Fitting a Minibinder to a Histidine Kinase Helical Surface

A helical surface that mixes nonpolar and charged side chains poses a double problem: a binder must cover the greasy parts while giving nearby charges acceptable partners. The target here is a signal transduction histidine kinase dimerisation/phosphoacceptor domain-containing protein from Bacteriovoracaceae, and the binder has 73 residues.

Target sequence: MLNSQNEKDLGTQVLVHDINSSLSALQGALEVIKDEWRSNPELVEKILPLTLEKINQLHLQLNNYRNFQHKFPLLKNR

Starting binder: MSEEVKESARREIEEFLRRVEGASSEAAKKFAEYLRKKYTKEEILEVARELIMEEEDVDAGFLLVFIIAYLKQ

Backbone model:
């Protein structure tokens, strides 16, 4: 019982951790953009593509999680 | 900022970017704290802004973003 509940909790915790880590990175980038867009537009032009690529990486992570859930029905019961 | 200080800081940051796997905000924060023992905030920010303009790797770019954000707050 405990191991089964831990497995479901760990899968969710890993997903939440990955999302929070990506959100932290995006928040950091947006804070730099907010502070620098008037004084250093070249920096903002550099950071924006990095931000978009991070969003793309997050989409891939979520798609991998969705595909993992599909392949392993045990995790579908959450 | 002298060119000697700038080159020293740049070398240390470039080594950090090569050493760290992934875009760890905790590693970047600890490294920024280490750099502040040797360099002023303004010196680090100037070099980090220059390096981010050259950086093509997403994870390394975000390590630089974290350094900049941490020092500006």
């Amino acid at each position: 019982m405990l191991n089964s509940q831990n497995e479901k909790d760990l899968g969710t915790q890993v997903l939440v951790h990955d999302i929070n880590s990506s959100l932290s990175a995006l928040q950091g980038a947006l804070e730099v953009i907010k502070d620098e867009w008037r004084s250093n537009p070249e920096l903002v032009e550099k950071i924006l593509p990095l931000t978009l690529e991070k969003i793309n990486q997050l989409h891939l992570q979520l798609n991998n999680y969705r595909n993992f859930q599909h392949k392993f029905p045990l995790l579908k019961n959450r | 900022m002298s060119e000697e200080v700038k080159e020293s800081a740049r070398r240390e940051i470039e080594e950090f970017l090569r050493r760290v796997e992934g875009a760890s905000s905790e590693a970047a924060k600890k490294f920024a704290e280490y750099l502040r023992k040797k360099y002023t905030k303004e010196e680090i920010l100037e070099v980090a802004r220059e390096l981010i303009m050259e950086e093509e790797d997403v994870d390394a770019g975000f390590l630089l973003v974290f350094i900049i954000a941490y020092l500006k707050q």

All structures and outcomes are computed, so each verdict on binding is a prediction drawn from a model of the interface.

The binder docks mainly through helices 3 and 4. Each mutant is made from the incumbent, the best design so far, and compared with it. Substitutions are always in the binder.

1. V58E replaces a helix 4 valine that rests against the target's Glu53. The mutant scores above the starting design and becomes the incumbent. Glu58 forms a salt bridge with target Lys54, hydrogen-bonds to Gln57 and packs on Leu50. These new partners probably outweigh the repulsion from Glu53, which remains close.

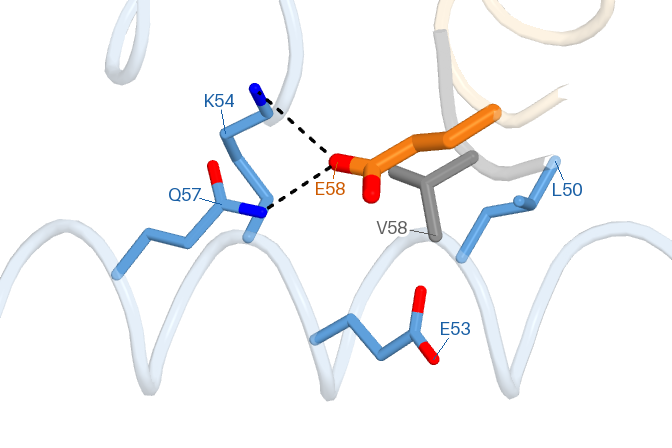
V58E beside target Leu50, Glu53, Lys54 and Gln57, with the old side chain gray, the new one orange and target residues blue. Here and below, any dashes link polar atoms that lie close in one sampled model; a bond that most other predictions lack is treated as absent in the text.

2. R49A shortens a helix 3 arginine that pairs with target Glu36 and lies against Leu43. The result is a large predicted loss. Ala49 makes no steady contact, and two contacts elsewhere lapse. A methyl group presumably replaces neither the charge nor the reach of arginine.

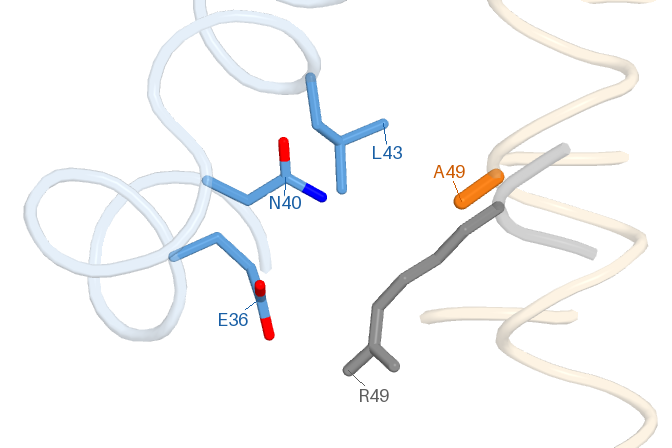
R49A with target Glu36, Asn40 and Leu43.

3. F62W enlarges the helix 4 ring that touches target Ala25, Leu50 and Lys54. The substitution is predicted to be harmless but no improvement, so Phe62 stays. Tryptophan keeps those partners and adds Ala29 and Thr51, while binder Glu58 loses its salt bridge and Val65 and Phe66 each lose a contact. The changes may simply cancel.

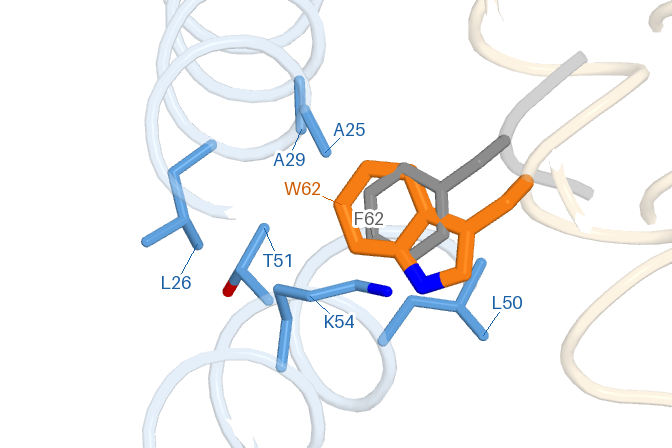
F62W with target Ala25, Ala29, Leu50, Thr51 and Lys54.

4. F62G removes the same ring from its place against target Ala25, Leu50 and Lys54. The predicted effect is negative. Gly62 only grazes Leu50, the binder shifts, and its Ile52 leaves target Leu43 and Ile47 for Leu50. New hydrogen bonds elsewhere apparently cannot repay the missing nonpolar bulk.

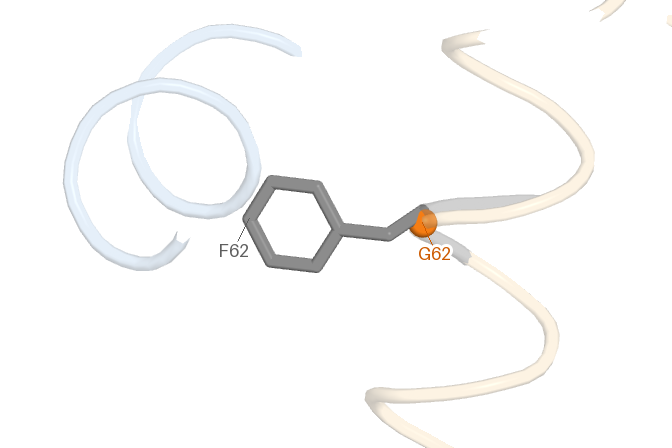
F62G, with the old binder laid onto the new pose and no target residue near enough to draw.

5. F66P puts proline into helix 4, where phenylalanine covers target Ser24 and Ala25. This mutant scores below the incumbent. Pro66 has no lasting contact, and binder Glu58 loses both polar links. Proline lacks the amide hydrogen that a helix uses, so backbone strain may add to the cost of losing the ring.

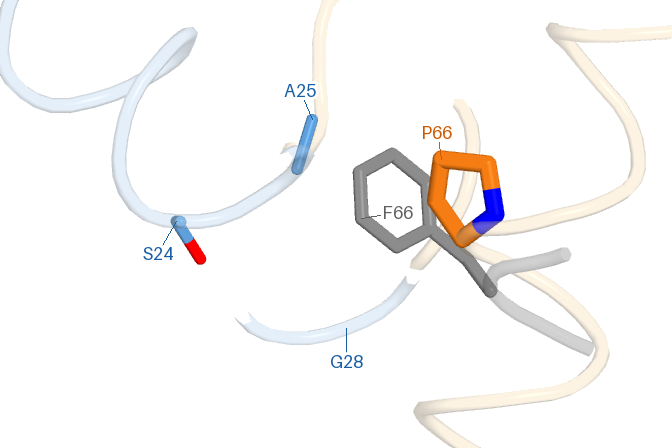
F66P with target Ser24, Ala25 and Gly28.

6. F62Y adds a hydroxyl to the ring that contacts target Ala25, Leu50 and Lys54. It is predicted to be very harmful. The binder moves, Tyr62 leaves Ala25 and lies along Leu50, Glu53, Lys54 and Gln57, and the salt bridge of binder Glu58 breaks. Since the larger tryptophan is tolerated, the likely trouble is placing a hydroxyl in a nonpolar spot.

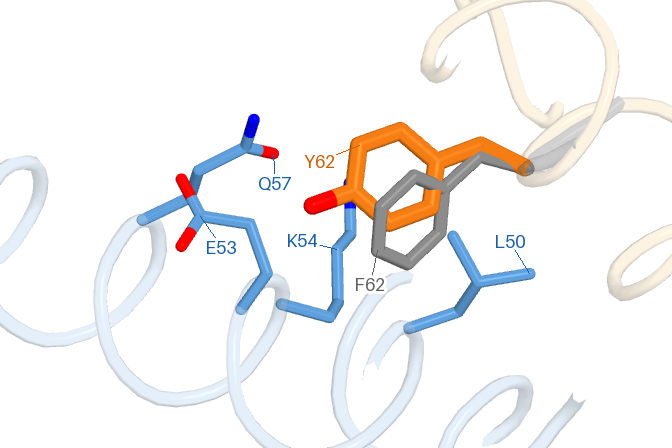
F62Y, with the old binder laid onto the new pose, beside target Leu50, Glu53, Lys54 and Gln57.

7. S25E alters a helix 2 serine that just brushes target Ser24. The mutant scores level with the incumbent and is not kept. Glu25 hydrogen-bonds to Ser24, but such a bond at the rim probably offers little over bonding to water.

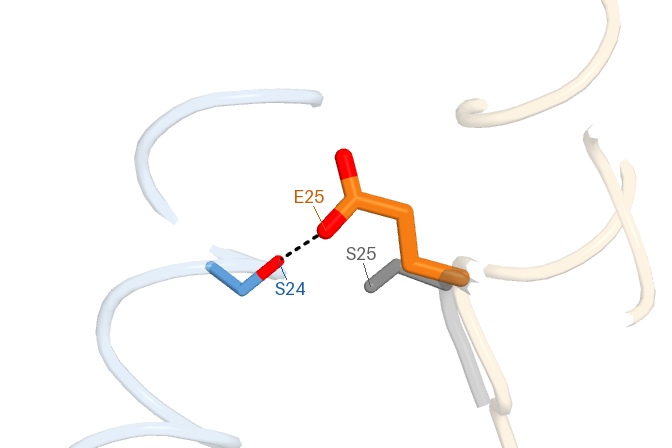
S25E with target Ser24.

8. K72L replaces a lysine near the end of helix 4 that lies against target Asp35 and Glu36 and forms a salt bridge with the latter. The predicted effect is neutral, and lysine stays. Leu72 retains only the packing on Glu36. The ion pair seems dispensable, perhaps because binder Arg49 also pairs with that carboxylate.

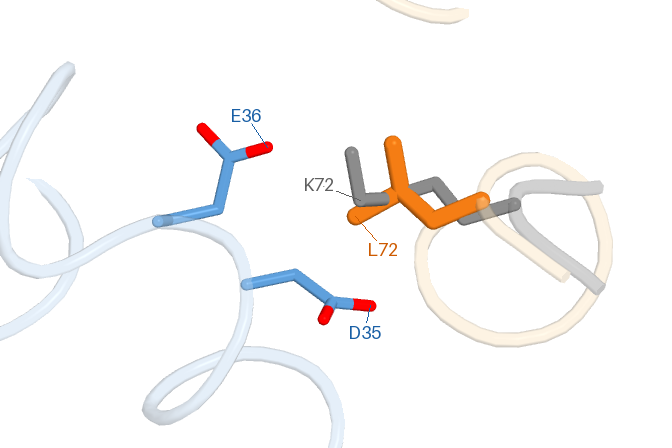
K72L with target Asp35 and Glu36.

9. I52L moves a side-chain branch in helix 3, where isoleucine sits on target Leu43 and Ile47. It brings a large predicted gain, and the V58E/I52L design becomes the incumbent. Leu52 touches the same two residues, so the contacts do not explain the result. Leucine may fit them more snugly, and it generally suits helices better than β-branched isoleucine.

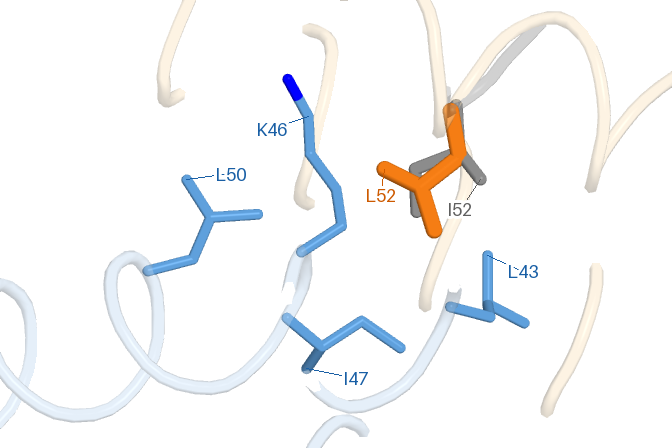
I52L with target Leu43, Lys46, Ile47 and Leu50.

10. F62L exchanges the ring on target Ala25, Leu50 and Lys54 for an aliphatic group. The outcome is a predicted loss. Leu62 keeps Leu50 and Lys54 but misses Ala25, and binder Glu58 gives up its polar links. Of the residues tried here, only phenylalanine and tryptophan touch Ala25, which suggests that spanning from there to Leu50 matters.

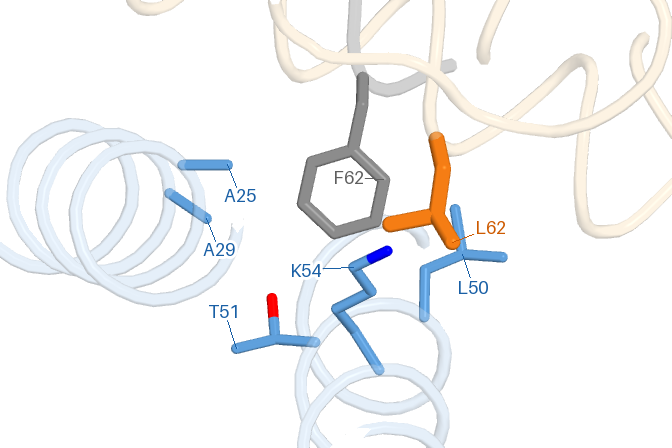
F62L with target Ala25, Ala29, Leu50, Thr51 and Lys54.

11. M53E introduces a charge in helix 3, where methionine lies across target Glu42, Leu43 and Lys46. The mutant scores far below the incumbent. The new glutamate still touches Leu43, but it loses Lys46 and sits close to Glu42. Repulsion and poorer nonpolar cover are the likely costs.

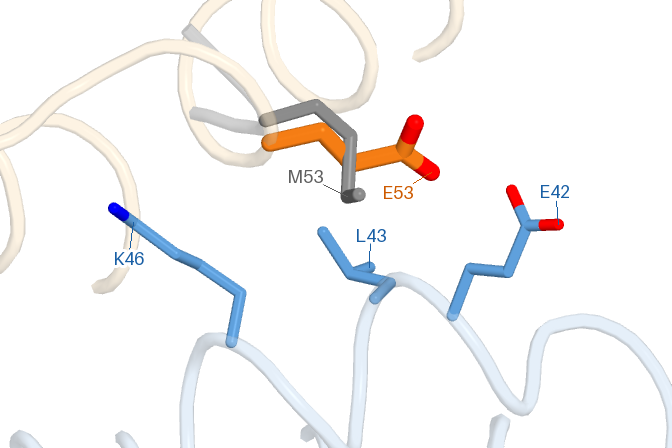
M53E with target Glu42, Leu43 and Lys46.

12. R49Y substitutes an aromatic residue for the arginine that engages target Glu36 and Leu43. The predicted effect is strongly negative. Tyr49 still packs on Leu43 and hydrogen-bonds to Glu36, but cannot form a salt bridge. Together with R49A, this suggests that the positive charge is what counts.

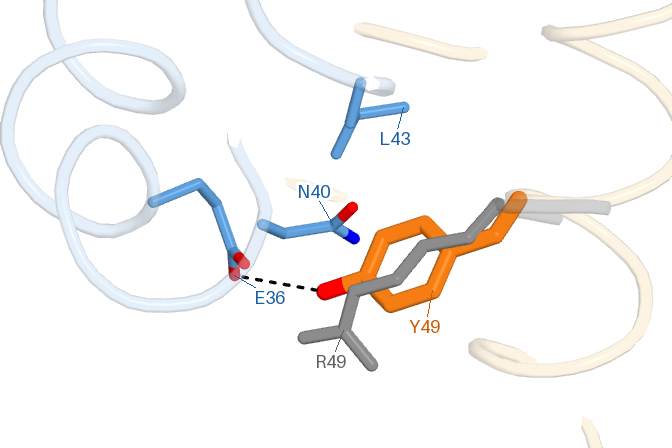
R49Y with target Glu36, Asn40 and Leu43.

13. I68M places a more flexible chain in helix 4, where isoleucine meets target Val32. It scores about the same as the incumbent, which stands. Met68 also packs on Val32, with small rearrangements elsewhere, so either nonpolar shape seems adequate.

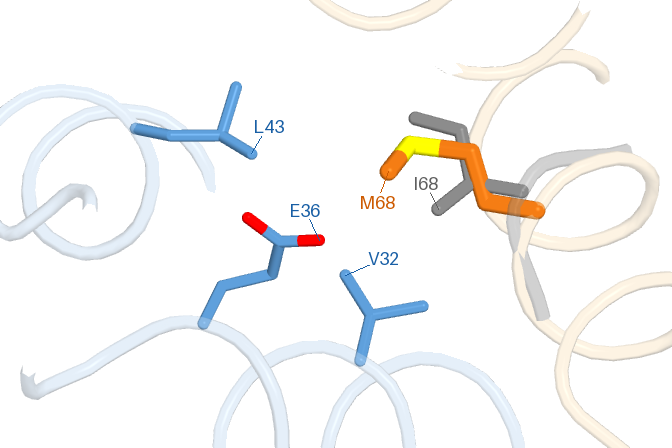
I68M with target Val32, Glu36 and Leu43.

14. A69G deletes a helix 4 methyl group that lightly touches target Gly28, Glu31 and Val32. A large predicted loss follows. Gly69 skims Ala25, Gly28 and Ala29, while binder Glu58 loses its polar links and Val65 leaves target Gly28. With so little direct contact at stake, glycine may act by loosening the helix or changing how it seats.

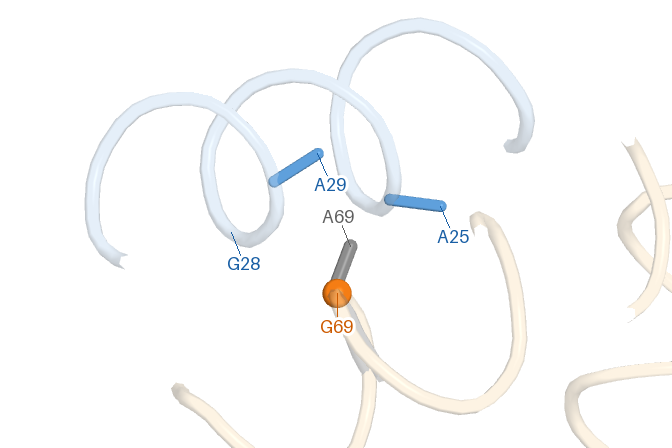
A69G, with the old binder laid onto the new pose, beside target Ala25, Gly28 and Ala29.

15. V65Y enlarges a helix 4 valine that nestles against target Gly28, Ala29 and Ile47. It is predicted to be severely harmful. The model finds no reliable placement for this mutant, so its contacts are unknown. Plausibly, tyrosine is too bulky for a spot where the helices approach closely.

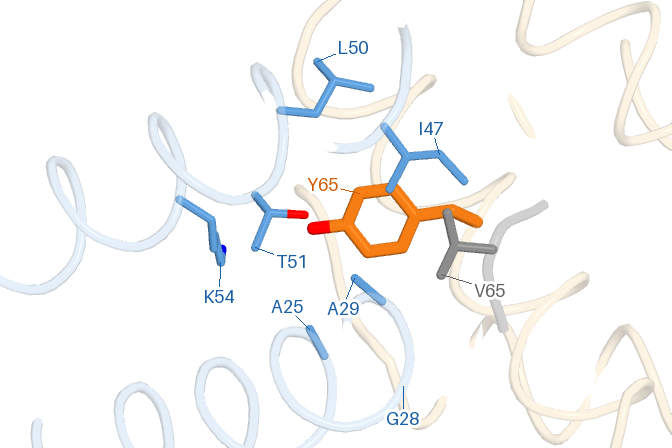
V65Y with target Gly28, Ala29, Ile47 and neighboring residues.

16. E58K reverses the charge of the glutamate that contacts target Leu50, Lys54 and Gln57 and lies near Glu53. The mutant scores below the incumbent. Lys58 keeps Leu50 and forms a salt bridge with Glu53, but the links to Lys54 and Gln57 vanish. As with valine, lacking those two partners appears to be the drawback.

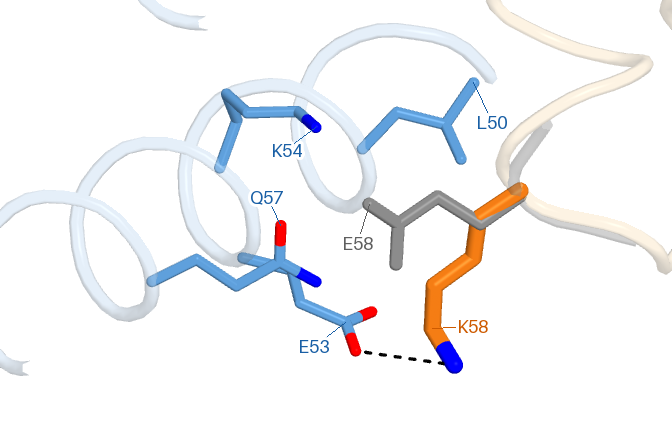
E58K with target Leu50, Glu53, Lys54 and Gln57.

The best design overall is V58E/I52L, which scores far above the start and has a confidently modeled interface.

Final binder: MSEEVKESARREIEEFLRRVEGASSEAAKKFAEYLRKKYTKEEILEVARELLMEEEDEDAGFLLVFIIAYLKQ

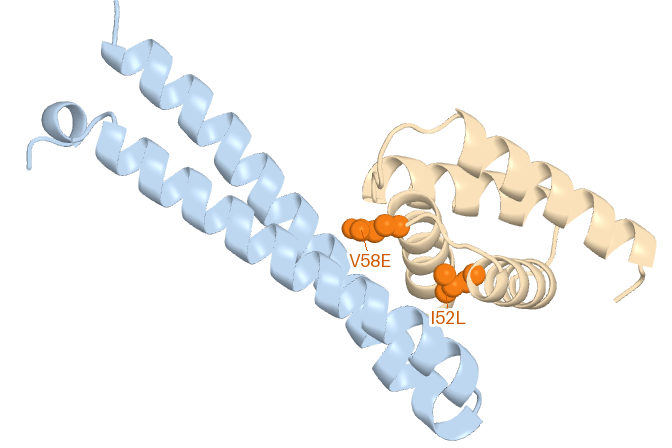
The final complex, with the target pale blue, the binder pale orange and the side chains changed by V58E/I52L as orange spheres.

For this target, the predictions favor a closely fitted nonpolar center. On the binder, that means leucine at 52 against target Leu43 and Ile47, methionine at 53 over Leu43 and Lys46, and phenylalanine or tryptophan at 62 spanning Ala25 and Leu50. They also favor keeping the binder's compact Val65 against target Gly28 and Ala29, along with Phe66, Ala69 and a nonpolar residue at 68.

Two binder charges flank this center: Arg49, facing target Glu36, and Glu58, facing Lys54 and Gln57. Binder positions 25 and 72 appear more forgiving. The predictions disfavor an uncharged residue at 49, an acid at 53, lysine at 58, tyrosine at 62 or 65, smaller side chains at 62, and glycine or proline within helix 4.